The target is an excisionase from Sphingomonadales, possibly a single domain of it: MGTTSTIEPIALPPKMAFAAIGVGVTKGYELIAAGELETFKIGRATRITTSSIKALVARRLEAQSKDAA

The starting binder is an antibody Fv: VH: QVQLQESGPGLVKPSETLSLTCSVSGASMRGYQWIWIRQPAGKGLEWIGRFNKNLGANYNPSLRSRVTMSVDTSKNQFSLKLTSVTAADTAVYYCARANFDLESNKMDVYWGQGTLVTVSS VL: DIQMTQSPATLSASVGDRVSITCRASQSLFGMVAWYQQKPGKAPKLLIYKASNLASGVPSRFSGSGSGSEFTLTISSLQPDDFAIYYCQQLFDPPFTFGQGTKVEIK

The site centres on the target's helix from V25 to A34 and the loop from G35 to E38, with T39, K41 and T46 on strands and R59 and R60 on another helix. Binder residues carry VH or VL, and numbering is sequential along each chain. Every structure and binding effect here is a computed estimate, presumably reasonable but never measured.

We begin with VH Q33Y in CDR-H1, where the glutamine hydrogen-bonds to the backbone of target A33 and A34 and rests against A34. The predicted call is weakened binding relative to the start. The mutant cannot be placed reliably, but a rigid ring probably struggles to reproduce the amide's backbone bonds.

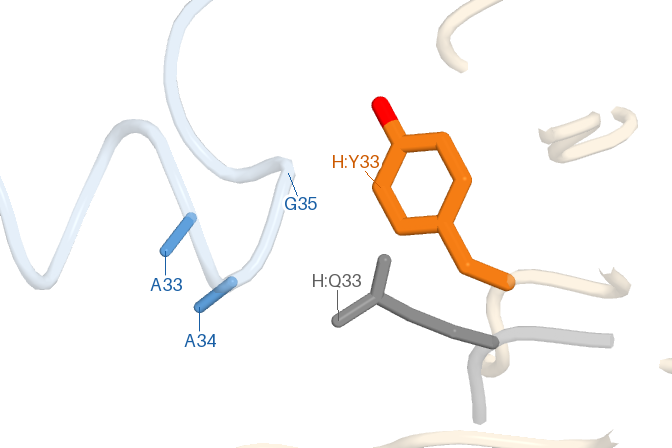
VH Q33Y beside target A33, A34 and G35, with the old side chain gray, the new one orange and the target's residues blue. The close-ups each come from a single predicted structure, whose polar contacts are dashed; the description keeps to bonds found in a majority of the models.

VH N54Y replaces a CDR-H2 asparagine that lies against target R59. It leaves the Fv a weaker predicted binder. With no trustworthy pose, the contacts do not say why.

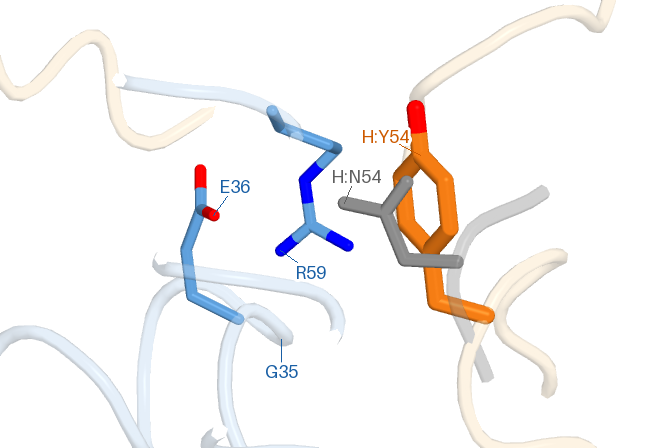
VH N54Y with target G35, E36 and R59.

VH Q33F returns to the glutamine that bonds to target A33 and A34. After this mutation, computed affinity is lower. The pose is uncertain, but both aromatics losing suggests that the end of this helix prefers a slim hydrogen-bond donor.

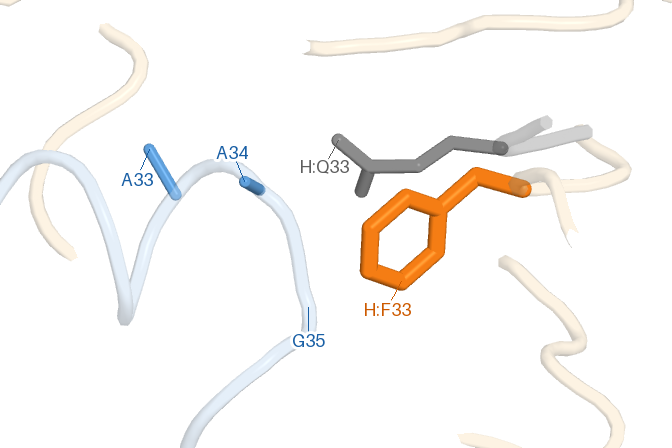
VH Q33F with target A33, A34 and G35.

VL K50F/P94G changes a CDR-L2 lysine salt-bridged to target E30 and a CDR-L3 proline that grazes T39. The mutant is predicted to bind less strongly than the running best, still the starting design. Its placement is unresolved. Phenylalanine cannot keep the salt bridge and glycine may loosen the loop, so either could be responsible.

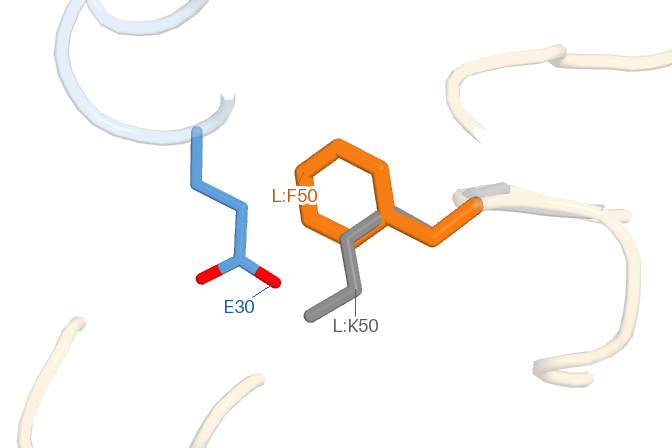
VL K50F near target E30, with the mutant laid onto the earlier design's pose.

In VH L102M/VL F30L, the CDR-H3 leucine being replaced contacts target L31, A34 and E36 and bonds through its backbone to K27, while the CDR-L1 phenylalanine covers V25 and Y29. The modelled association is weaker than in the running best. No dependable pose emerges; poorer hydrophobic fit is plausible at either position.

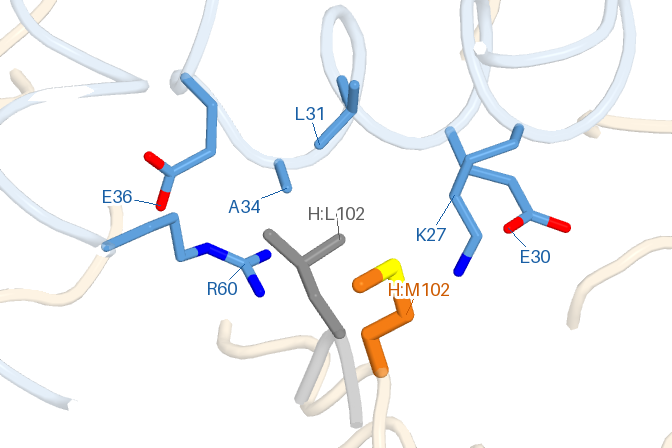
VH L102M laid onto the earlier design's pose, among target K27, E30, L31, A34, E36 and R60.

VL F30Y adds a hydroxyl to the ring over target V25 and Y29. Predicted binding improves, and this becomes the running best. The tyrosine sits against V25 with no new hydrogen bond evident, so the contacts leave the gain unexplained.

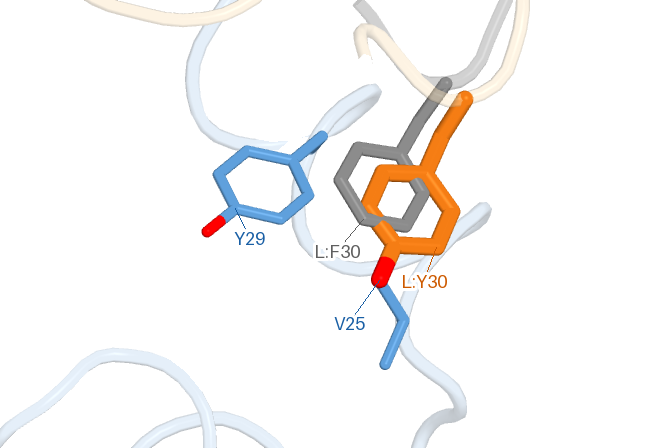
VL F30Y with target V25 and Y29.

On that background, VH R50V replaces a CDR-H2 arginine that hydrogen-bonds to the backbone of target I32 and A33. It leaves a far weaker binder in the prediction. The pose is undefined, but valine has neither the reach nor the donors to serve those carbonyls, which probably accounts for the loss.

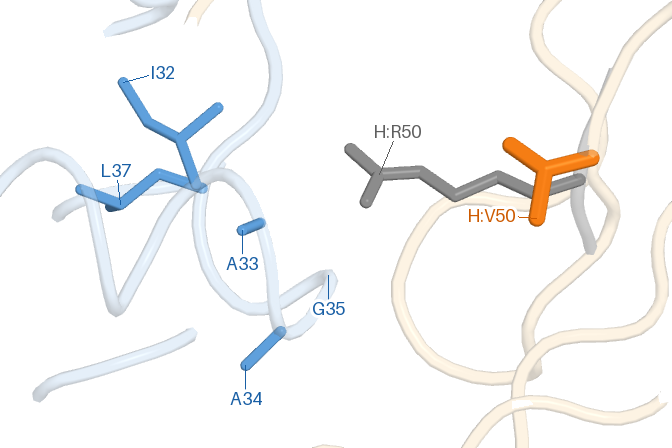
VH R50V with target I32, A33, A34, G35 and L37.

VH N54T puts a beta-branched residue in place of the asparagine against target R59. Expected affinity afterwards is much lower. There is no reliable pose to explain it, though branching might disturb the CDR-H2 turn.

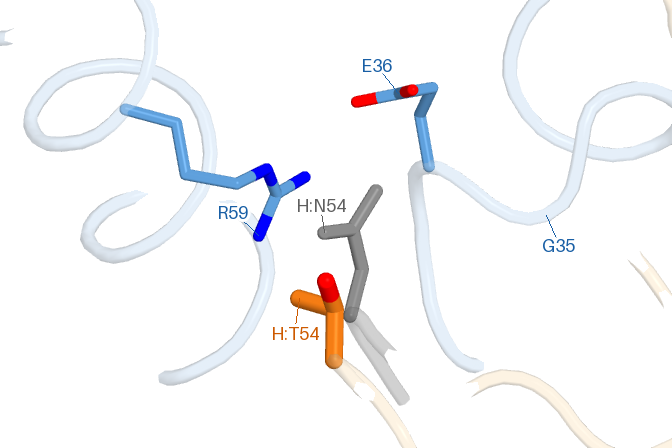
VH N54T with target G35, E36 and R59.

VL F92K swaps out a CDR-L3 ring that leans on target Y29. The mutant is predicted to bind far more strongly than the running best and takes its place. Lysine still lies against Y29, while VH N52 loses its hydrogen bond to the G35 backbone. A long cationic side chain may suit the tyrosine's aromatic face, but the contacts hardly explain so large a gain.

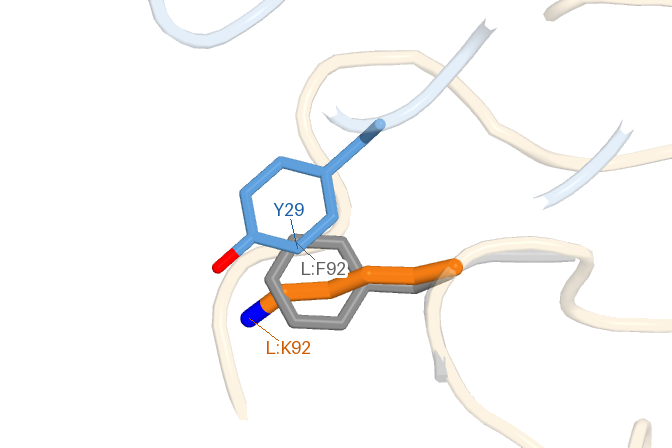
VL F92K with target Y29.

VH G56R/E103D changes a CDR-H2 glycine with no consistent target contact and shortens the CDR-H3 glutamate paired with target R60. The computed association is stronger than in the running best, and both mutations are carried forward. The arginine lies along target E38 and forms a salt bridge with it, and the aspartate keeps the bridge to R60. Nearby, VH Q33 and VH N52 settle against G35, and VH Q33 gains a hydrogen bond to the A34 backbone. VH R50 loses its bond to A33, and VH N54 and VH L55 ease away from R59 and G35, respectively. The new charge pair is a tempting explanation, but neither mutation is tested alone.

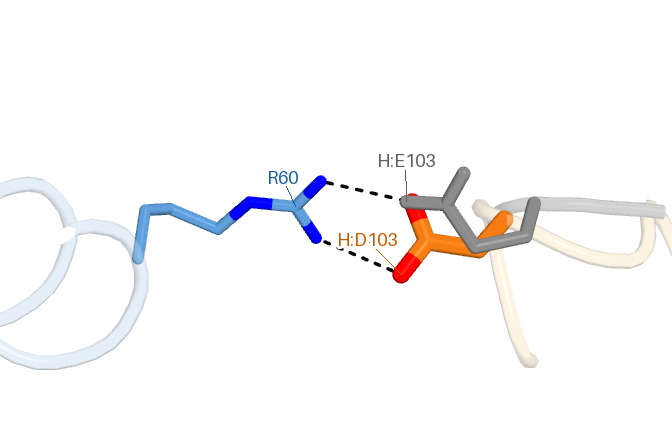
VH E103D with target R60.

VL L91G/D93E alters a CDR-L3 leucine that brushes target Y29 and A33, and an aspartate that salt-bridges K41 and hydrogen-bonds to T46. The prediction is weakened binding relative to the running best. Glutamate keeps both partners, glycine stays in marginal contact, and VH N54 gains a hydrogen bond to R59. However, the bonds from VH N58 to T39 and from the VL P94 backbone to K41 disappear. The longer acid or a looser loop may shift the Fv against the strand.

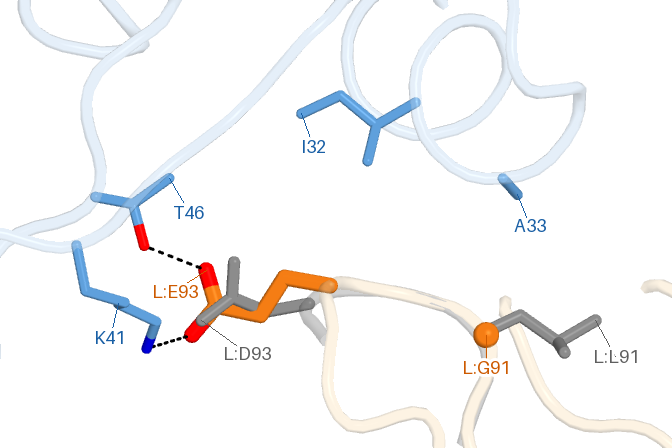
VL L91G/D93E with target I32, A33, K41 and T46.

VH N54Y/VL Y30S replaces the asparagine, now only skimming target R59, and the tyrosine, which in the running best covers both V25 and Y29. The pair leaves a far weaker predicted binder. VH Y54 hydrogen-bonds to E36 and R59, but VL S30 scarcely reaches V25, T26 and Y29. Target G35 also loses its packing with VH Q33 and its backbone bond to VH K53. Uncovering the helix is the likelier cost, although this mutant alone cannot separate the two changes.

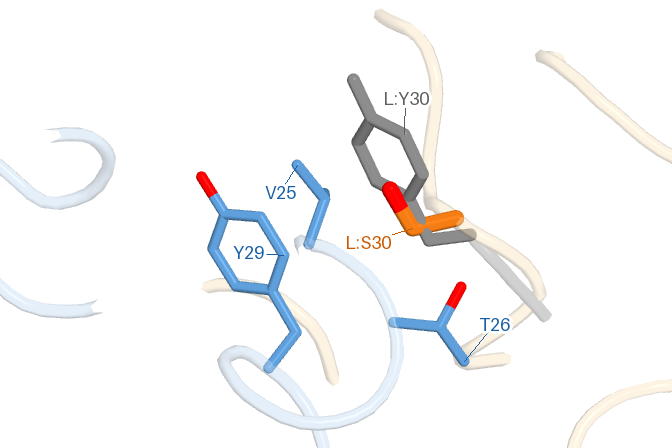
VL Y30S with target V25, T26 and Y29.

VL D93Y removes the carboxylate that holds target K41 and T46. After it, modelled affinity is lower. The ring lies against Y29 instead, and the bonds from VH N58 to T39 and VL P94 to K41 are again lost as VH N54 gains one to R59. The added packing apparently cannot replace the polar network on the strands.

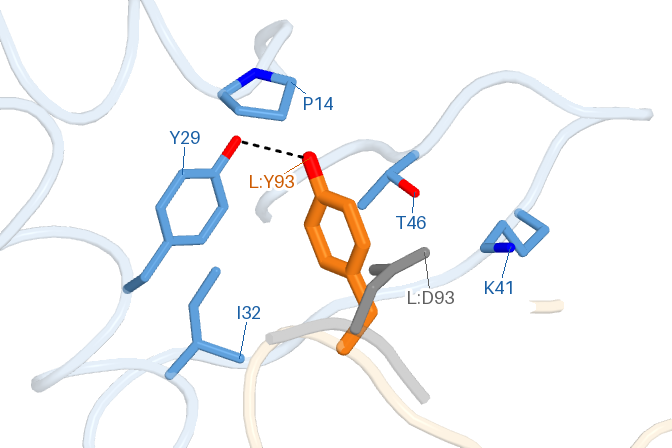
VL D93Y with target P14, Y29, I32, K41 and T46.

VL L91V trims the leucine that lightly touches target Y29 and A33. This mutant is expected to bind about as strongly as the running best, which is retained. Valine nestles against A33, suggesting that either aliphatic side chain serves here.

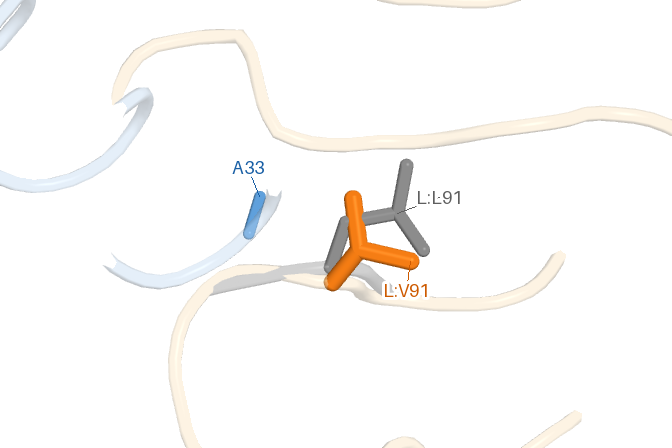
VL L91V with target A33.

VH N54Y now comes alone, replacing the asparagine at the edge of target R59. The predicted association is about as strong as in the running best, and the mutation is not kept. Tyrosine contacts and hydrogen-bonds to E36 and R59, and VH K53 gains packing against E36; the cost of desolvating these charges may cancel the benefit. This points to VL Y30S as the main liability in the earlier pair. Since VH N54Y hurts the starting design, its effect also seems to depend on background.

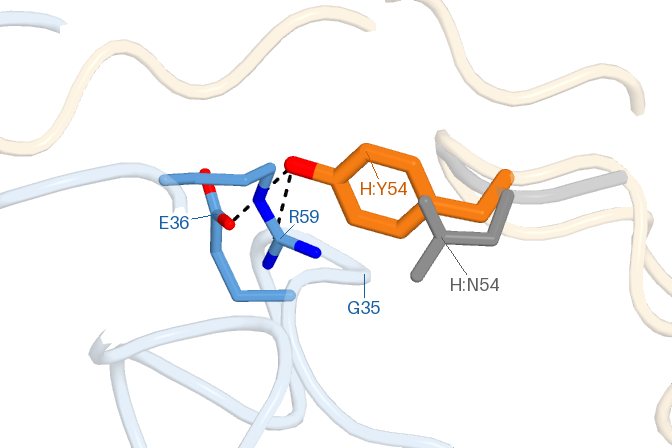
VH N54Y with target G35, E36 and R59.

The overall best carries VH G56R/E103D and VL F30Y/F92K, has a confidently modelled interface, and is predicted to bind far better than the start: VH: QVQLQESGPGLVKPSETLSLTCSVSGASMRGYQWIWIRQPAGKGLEWIGRFNKNLRANYNPSLRSRVTMSVDTSKNQFSLKLTSVTAADTAVYYCARANFDLDSNKMDVYWGQGTLVTVSS VL: DIQMTQSPATLSASVGDRVSITCRASQSLYGMVAWYQQKPGKAPKLLIYKASNLASGVPSRFSGSGSGSEFTLTISSLQPDDFAIYYCQQLKDPPFTFGQGTKVEIK

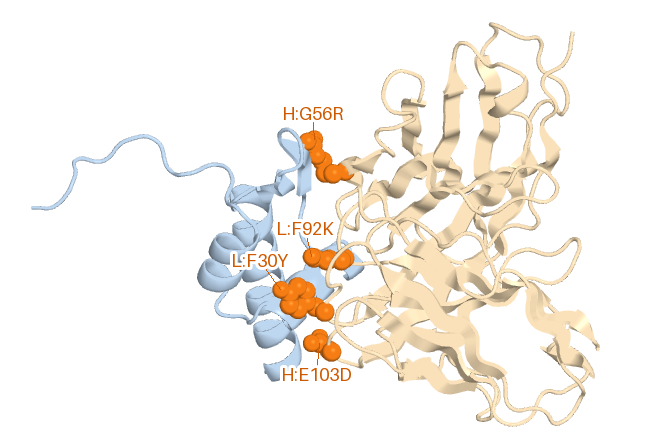
The final complex, with the target pale blue, the binder pale orange and side chains that differ from the start as orange spheres.

The predictions favor a binder that covers the target's helix and offers hydrogen bonds to the backbone at its end. That means an aromatic at VL 30, preferably tyrosine, over V25 and Y29, and lysine at VL 92 against Y29. VL M32, VH F100 and VH L102 provide hydrophobic cover from Y29 to A34, while VH Q33 and VH R50 supply donors to the backbone from I32 to A34.

Around this core, the favored design pairs charges: VL K50 with E30, VH K53 with E36, VH R56 with E38, VH D103 with R60, and VL D93 with K41, supported by hydrogen bonds to the strands. The predictions argue against aromatics at VH 33, valine at VH 50, threonine at VH 54, tyrosine at VL 93 and probably a small residue at VL 30. Extra contacts at VH 54 or VL 91 bring no predicted gain, so preserving the backbone bonds and charge pairs comes first.